The starting design is an antibody Fv modelled against a bacterial ArsR family transcriptional regulator. It sits on a largely helical surface, which it meets mainly through the heavy-chain loops.

Target sequence: MPSTTSQSERLARAFKALSNPNRLRIYQQIKQARVSEMTDSGCKLVDFINSLKVGAPTVSHHIKELVNAGLIRVEKEGKFVTCHLEEDMQWELRAFLDE

Starting design: VH: QVQLVQSGAEVKKPGASVKVSCKAFGYTLTHHPLHWVRQAPGQGLEWVGWILTSSGLTNYAQKFQGRVTMTRDTSISTAYMELSRLRSDDTAVYYCARPQGEFMLFDIWGQGTMVTVSS VL: DIQMTQSPSSVSASVGDRVTIACRASESIGDRLNWYQQRPGKAPQLLIYAASRLQSGVPSRFSGSGSGTDFTLTINSLQPEDFATYYCQQGNYKSSTFGGGTKLEIK

Backbone model:
Amino acid sequence: MPSTTSQSERLARAFKALSNPNRLRIYQQIKQARVSEMTDSGCKLVDFINSLKVGAPTVSHHIKELVNAGLIRVEKEGKFVTCHLEEDMQWELRAFLDE
Amino acid sequence: QVQLVQSGAEVKKPGASVKVSCKAFGYTLTHHPLHWVRQAPGQGLEWVGWILTSSGLTNYAQKFQGRVTMTRDTSISTAYMELSRLRSDDTAVYYCARPQGEFMLFDIWGQGTMVTVSS
Amino acid sequence: DIQMTQSPSSVSASVGDRVTIACRASESIGDRLNWYQQRPGKAPQLLIYAASRLQSGVPSRFSGSGSGTDFTLTINSLQPEDFATYYCQQGNYKSSTFGGGTKLEIK
């Protein structure tokens, strides 16, 4: 079932989520860590705790905001949480800005 | 391992429609956009448009606006391109292709579907 | 719309030759320029992305250069498997445009 949310609403949610410096840095790190389509590697949530020098609850809150905005997705493998870029949203943001 | 497999060749008359399928293997369809590109016999590559496979949002080249519809069925990992009101100059091989990263490169292509439009 | 002009449209060359193919964009595209090789009856295959970056598995005799509007694909020491058609492609996220192609034929 395709989304019924308008493009303006999706873009606004994404920009609002990225308006925080820590969420922007998290998003940028995930973008930098993604590899070719042959490998869909992501970033472990624990790595953001170290790099941002904030506590785990704060990182988890930022991750939740990015997920809710459709900018990233999370996957659990055992006891680790891995964050991956939502390529459709990244594509939509880039397409909007390239107009 | 990662693979796009397209439906078979089609022969159509002018005025008809054609719907080409593209099934994804080795990755989750909704994790990547999908593009369609065509190539008339002896001619170059022509971009048709893209679909964001999670949301269903589409963007078509102006030349095809009003005649092309791109859809997908995520339950069977398949995308579709339908072209209506076919003309003889729509005769081409139609490819689906998966873009990658910030450089919009197509490193995974389907095998192509020949669509022949003749009276 | 960004138009991509390739030259030459065809070139005849011998094994061992150096071949240069040009691609020009109608407006600046930075380094968002990719090169593809297409053999008859096959889908295109990526050679070079971001103007100059070699795709994994592509022989080092292929190289790309340029930025802005003027780009070049170079094949050093041409091999029999290199006789194919080559396309440049600009890729912004809204749309994409291919050059008209350059057919490389054996002399």

Binder residues carry H: for the heavy chain or L: for the light chain and are numbered sequentially along each chain; target residues have no prefix. The interface centres on W91, surrounded by H:P33, H:H35, H:W50, H:L52, H:P99, H:M104 and L:Y93. Nearby, H:T53 and H:S54 hydrogen-bond to D88, H:H31 hydrogen-bonds to R73, and H:E102 forms a salt bridge with R94. All structures and outcomes here come from computed predictions, not measurements.

## Candidate 1

The predicted outcome of H:T53->R with H:Q100->A is a large loss of target engagement. In the starting design, the first baseline, the backbone of H:T53 hydrogen-bonds to D88, while H:Q100 lies against E37 and bonds to its backbone. The candidate cannot be placed reliably, so its contacts are unknown. Alanine lacks the polar amide, and arginine may crowd the turn beside D88.

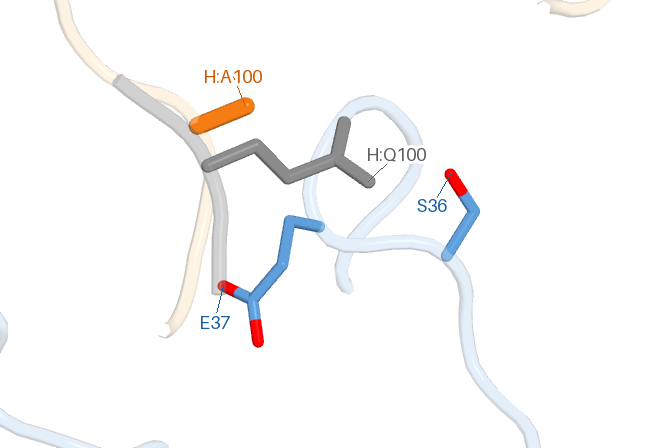
H:Q100->A near S36 and E37, with the old side chain gray, the new one orange and target residues blue. Dashes in these pictures mark polar contacts in a single prediction; the text counts only contacts that most of the models share.

## Candidate 2

The form carrying H:W50->Y, H:L52->V and L:Y93->E is expected to grip the target less tightly. All three original residues touch W91, and L:Y93 also meets R94 and D98. No dependable pose emerges, but smaller side chains and an added charge plausibly weaken the enclosure of the target's indole ring.

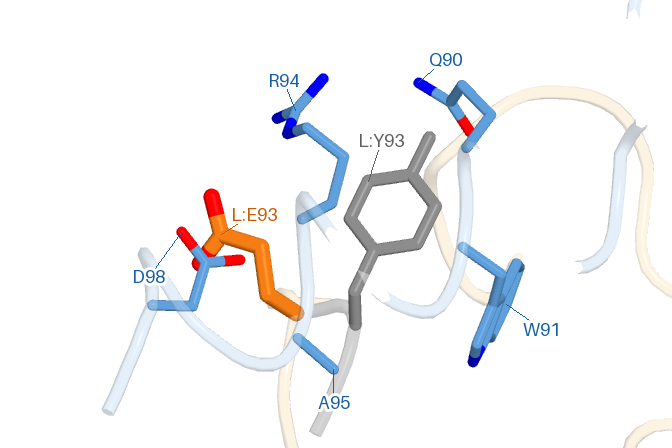
L:Y93->E, overlaid on the baseline pose, near W91, R94 and D98.

## Candidate 3

The combined H:L52->R and H:P99->V change badly hurts predicted binding. In the baseline, H:L52 lies among D88, W91 and E92, and H:P99 touches W91. Arginine might seem suited to those acidic neighbours, yet the candidate has no convincing placement. A long, charged side chain may fit poorly where leucine covers the indole, although neither substitution is tested alone.

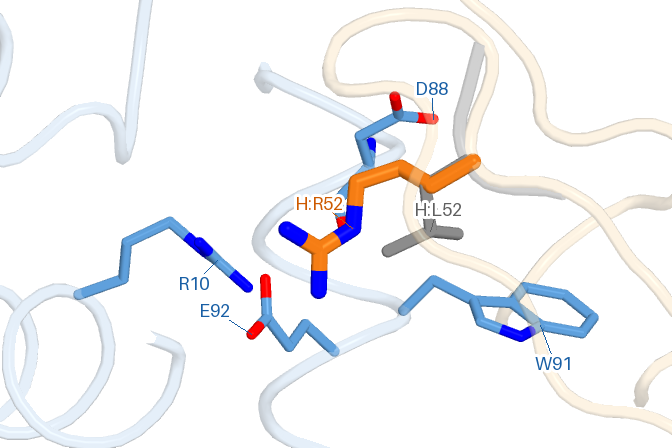
H:L52->R, overlaid on the baseline pose, near D88, W91 and E92.

## Candidate 4

The variant with H:P33->N and H:G101->F is modelled to bind far less strongly than the baseline. H:P33 rests against E87 and W91, whereas H:G101 only grazes R34 and W91. The new arrangement is uncertain. Losing proline's rigid, nonpolar ring could be costly, as could inserting a phenyl group where there was no side chain.

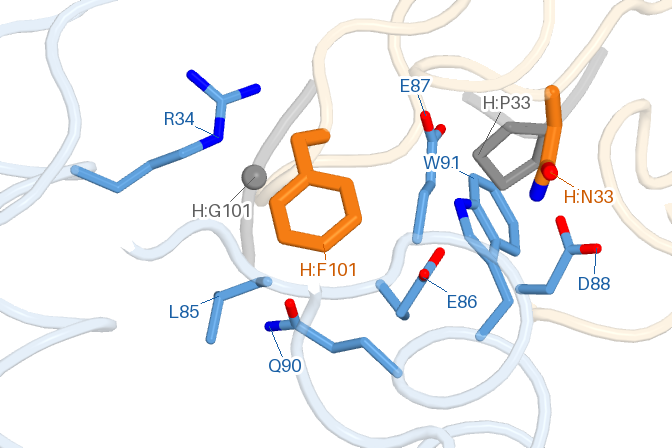
H:G101->F and H:P33->N near R34, E87 and W91.

## Candidate 5

Together, H:W50->Y, H:L57->F and H:R98->T compromise predicted affinity. The original residues contact W91, E92 and, faintly, M38, respectively. Without a trustworthy pose, the cause remains open. Both candidates containing H:W50->Y fall behind, which suggests, without proving, that the larger tryptophan surface suits W91.

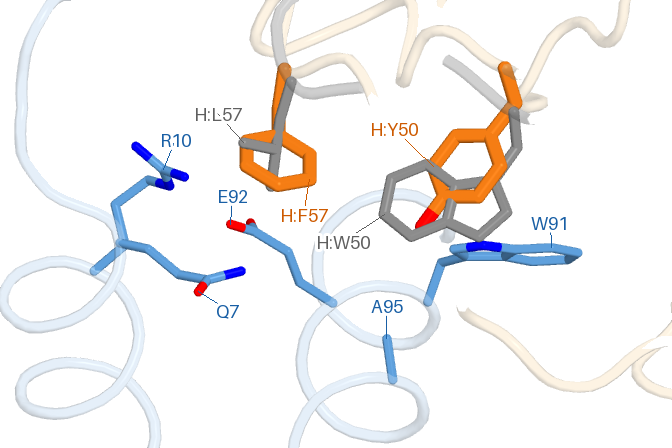
H:L57->F and H:W50->Y near Q7, W91 and E92.

## Candidate 6

For the variant with H:P99->V and L:G91->L, binding is predicted to improve. Valine keeps proline's contact with W91, and leucine reaches the same residue from a position where glycine makes no steady contact. H:E102 also comes to lie against R34. A fuller nonpolar wall around W91 is a reasonable explanation, though the two contributions cannot be separated. Both substitutions enter the baseline.

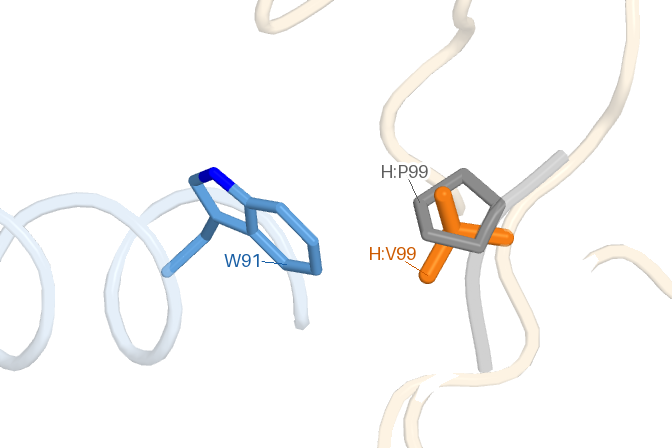
H:P99->V beside W91.

## Candidate 7

The computed outcome of H:Q100->R, H:G101->V and L:K94->L is improved engagement of the target. H:Q100 has no persistent contact in the current baseline, and its replacement only brushes E87. Where H:G101 makes a backbone hydrogen bond to R34, valine makes one to E87 and nestles against E87, Q90 and W91. Leucine at L:94 meets A95, D98 and E99, which lysine does not steadily reach.

H:H32 also gains a hydrogen bond to E87, while H:E102 loses contact with V35. The added aliphatic packing probably outweighs that loss, and all three substitutions are carried forward.

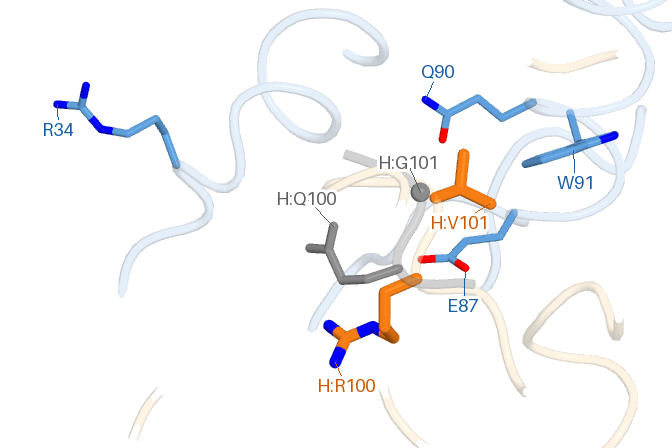
H:G101->V and H:Q100->R near R34, E87, Q90 and W91.

## Candidate 8

The form with H:E102->G and H:M104->D is predicted to grip the target more tightly. Glutamate's marginal contact with E87 gives way to glycine's marginal contact with R34 and V35, and aspartate lies against W91 as methionine does. The clearer changes occur elsewhere: H:R100 now meets R34 and M38 and hydrogen-bonds to the R34 backbone, and L:R32 no longer sits close to the like-charged R94. Glycine's flexibility may let the loop settle into this arrangement. The pair joins the baseline.

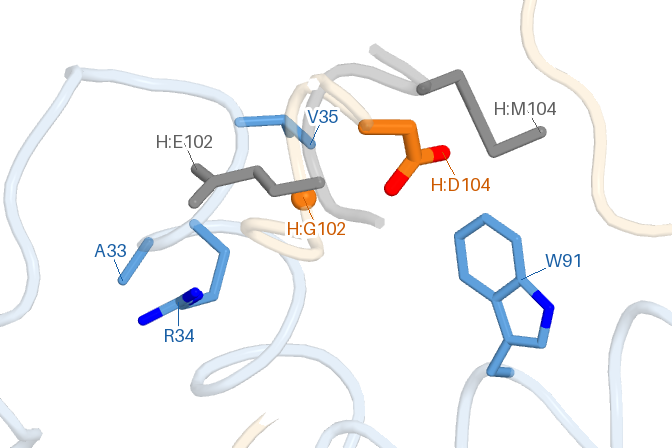
H:E102->G and H:M104->D near R34, V35 and W91.

## Candidate 9

The H:H31->Y and H:F103->W change greatly hurts modelled binding. Tyrosine stays against R73 but exchanges histidine's hydrogen bond to it for one to E75. Tryptophan keeps phenylalanine's contacts with E37 and M38 while trading V35 for R34. H:R100 leaves R34 and forms a salt bridge with E87, and L:L94 loses A95. The new polar contacts apparently do not repay those given up.

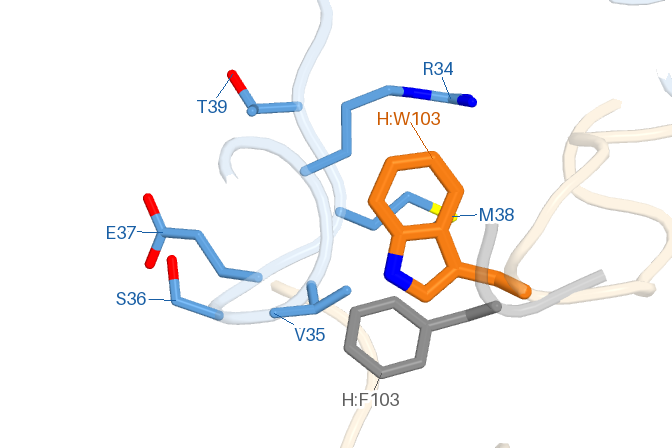
H:F103->W near R34, V35, E37 and M38.

## Candidate 10

The variant with H:V99->A and L:Y49->H is expected to bind much less strongly than the baseline. Alanine loses valine's contact with W91 and only skims E87, while histidine fails to maintain the framework tyrosine's contact with M38. H:R100 again exchanges R34 for E87, and H:P33 loses E87. Although H:F103 gains R34 and S36, the smaller side chains probably leave both W91 and M38 less well covered.

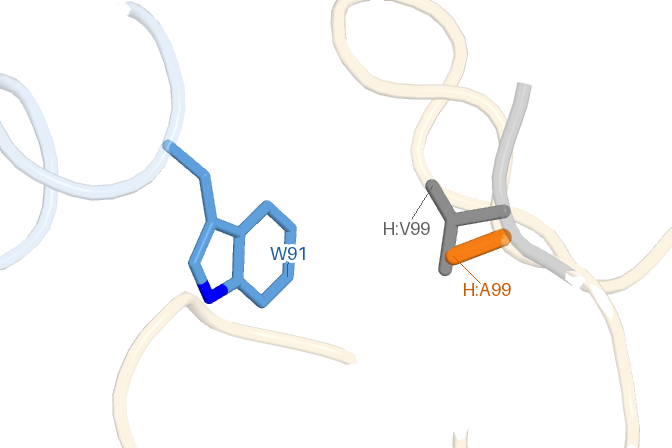
H:V99->A beside W91.

## Candidate 11

The substitutions H:S54->N and H:R100->T severely compromise computed affinity. Asparagine keeps the backbone bond and packing with D88 but loses serine's side-chain hydrogen bond. In the baseline, H:R100 bonds to the backbones of R34 and T39, lies against R34 and M38, and forms a salt bridge with D40. Threonine retains only a glancing contact with M38. Arginine's reach and hydrogen bonding thus seem worth its proximity to the positive R34, though the loss at D88 may also matter.

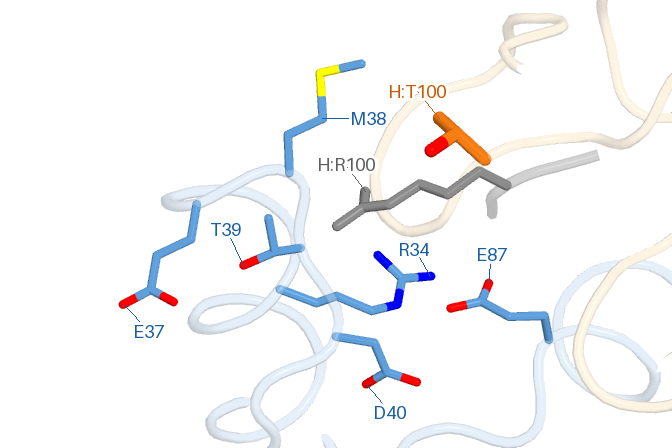
H:R100->T near R34, M38, T39 and D40.

## Candidate 12

With H:H31->Q and L:Q55->Y, binding is predicted to deteriorate. Glutamine remains against R73 without histidine's hydrogen bond. Tyrosine turns a faint contact with M38 into packing against both E37 and M38, but H:R100 withdraws from R34 and M38 and pairs with E87. Contact gained by one residue may therefore come at another's expense.

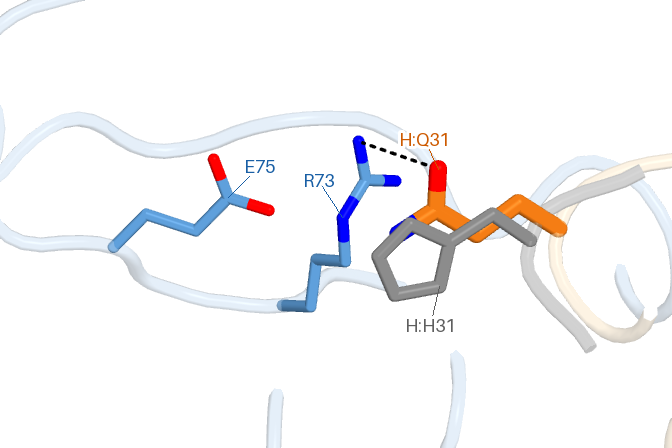
H:H31->Q near R73 and E75.

## Candidate 13

The modelled outcome of H:S55->K with H:V101->A is a large loss of engagement. Lysine touches R10 as serine does, although it brings a positive charge toward an arginine. Alanine still meets E87 but lacks valine's contact with W91 and its backbone bonds to R34 and E87. H:H32 also loses E87, and H:R100 its bond to R34. Valine's branched side chain may help hold the loop backbone in position.

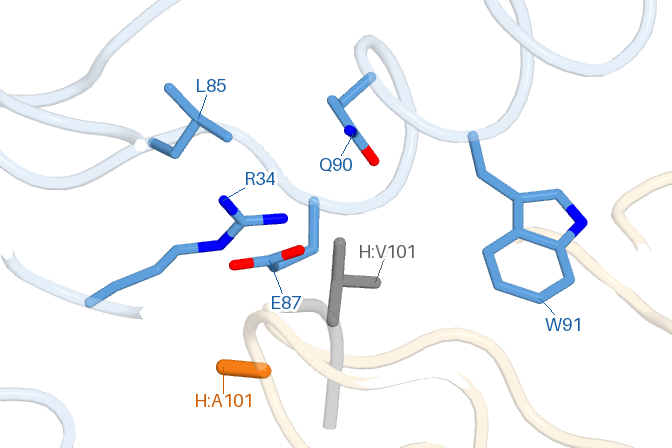
H:V101->A near R34, E87 and W91.

## Candidate 14

The form bearing H:V101->K and L:Y93->V is computed to grip the target less tightly. Lysine keeps contact with E87, but gives up W91 and the backbone bonds and approaches the like-charged R73. H:H32 and H:P33 both lose E87. Valine at L:93 preserves tyrosine's contacts with W91, R94 and A95 and adds D98, so the visible disruption lies mainly in the heavy chain, though neither effect is isolated.

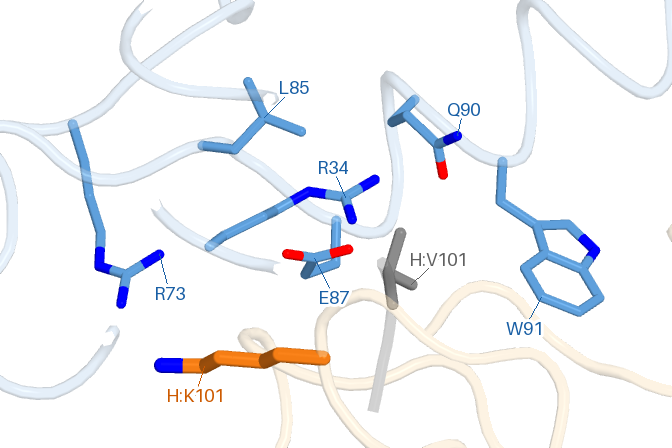
H:V101->K near R34, R73, E87 and W91.

## Candidate 15

The H:H31->A and H:G102->A change sharply hurts predicted binding. Alanine at H:31 abandons R73 and instead forms a backbone-to-backbone hydrogen bond with E87. Alanine at H:102 presses on R34, which glycine only grazes, while H:R100 and H:V101 lose their bonds to that residue. Even a methyl group may disturb this loop, although losing R73 could equally explain the result.

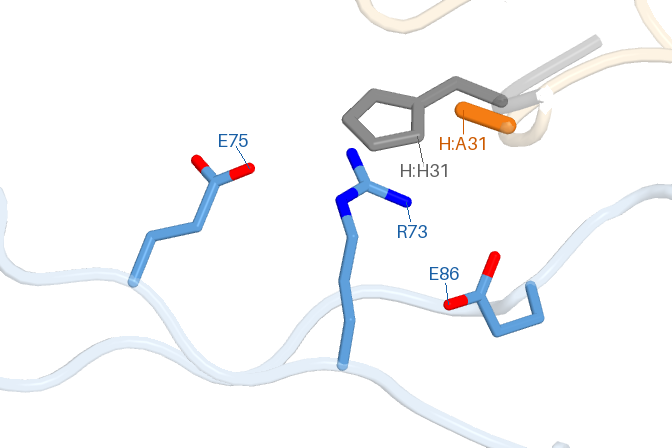
H:H31->A near R73, E75 and E86.

## Candidate 16

The variant with H:T53->R and L:R53->L is predicted to bind far less strongly than the baseline. H:T53 bonds to D88 through its backbone, and L:R53 donates a hydrogen bond to the S36 backbone, which a leucine side chain cannot do. The candidate yields no reliable pose. H:T53->R has now twice accompanied a large loss, each time with a different partner.

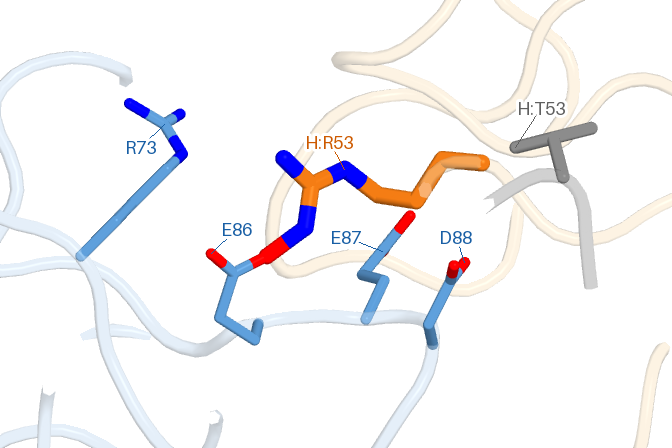
H:T53->R near R73, E87 and D88.

## Candidate 17

The substitutions H:R100->Y and H:V101->R greatly compromise expected affinity. The baseline pair links the target's R34 to D40 stretch with E87 and W91. The new contacts cannot be assigned with confidence, but tyrosine cannot reproduce the salt bridge with D40, and arginine may be too long for the space valine occupies.

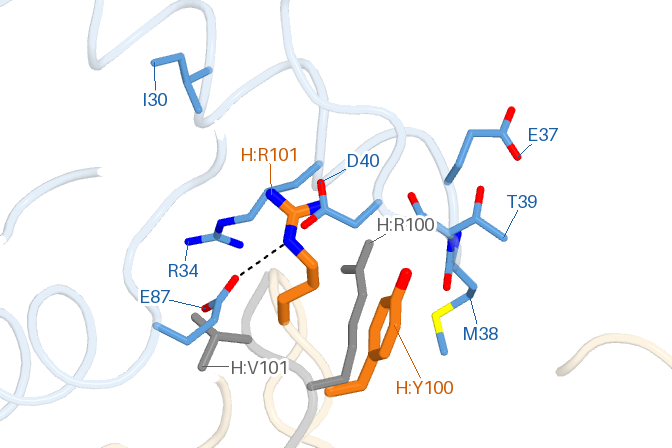
H:V101->R and H:R100->Y near R34, M38, D40 and E87.

## The resulting design

Candidate 8 is the best design overall, with much better predicted binding than the start and a confidently modelled interface. It carries H:P99->V, H:Q100->R, H:G101->V, H:E102->G, H:M104->D, L:G91->L and L:K94->L.

Final sequence: VH: QVQLVQSGAEVKKPGASVKVSCKAFGYTLTHHPLHWVRQAPGQGLEWVGWILTSSGLTNYAQKFQGRVTMTRDTSISTAYMELSRLRSDDTAVYYCARVRVGFDLFDIWGQGTMVTVSS VL: DIQMTQSPSSVSASVGDRVTIACRASESIGDRLNWYQQRPGKAPQLLIYAASRLQSGVPSRFSGSGSGTDFTLTINSLQPEDFATYYCQQLNYLSSTFGGGTKLEIK

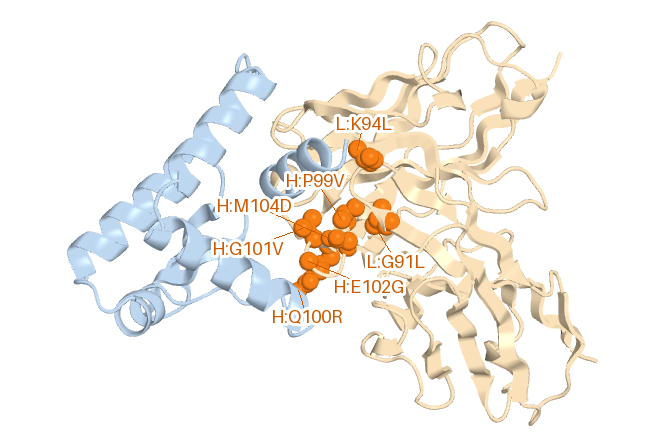
The whole final complex, with the target pale blue, the binder pale orange and side chains that differ from the start as orange spheres.

Because the substitutions come in groups, preferences at single positions are inferences. The predictions chiefly favor a close enclosure of W91, with rings at H:P33, H:H35, H:W50 and L:Y93 and aliphatic side chains at H:L52, H:V99, H:V101 and L:L91. Aspartate is accommodated at H:104, and leucine at L:94 extends the packing to A95, D98 and E99. A second patch, around M38, appears to suit H:F103, H:L105 and L:Y49.

Around these patches, the predictions favor precisely placed polar groups: histidines at H:31 and H:32 for R73 and E87, small hydroxyl-bearing residues at H:53 and H:54 beside D88, and arginine at L:53 for the S36 backbone. They also favor arginine at H:100, directed toward R34, T39 and D40, with glycine nearby at H:102. They disfavor shrinking the valines beside W91, placing long charged residues at H:52, H:53 or H:101, surrendering the hydrogen bond to R73, and gaining new contacts at the cost of drawing H:R100 away from R34.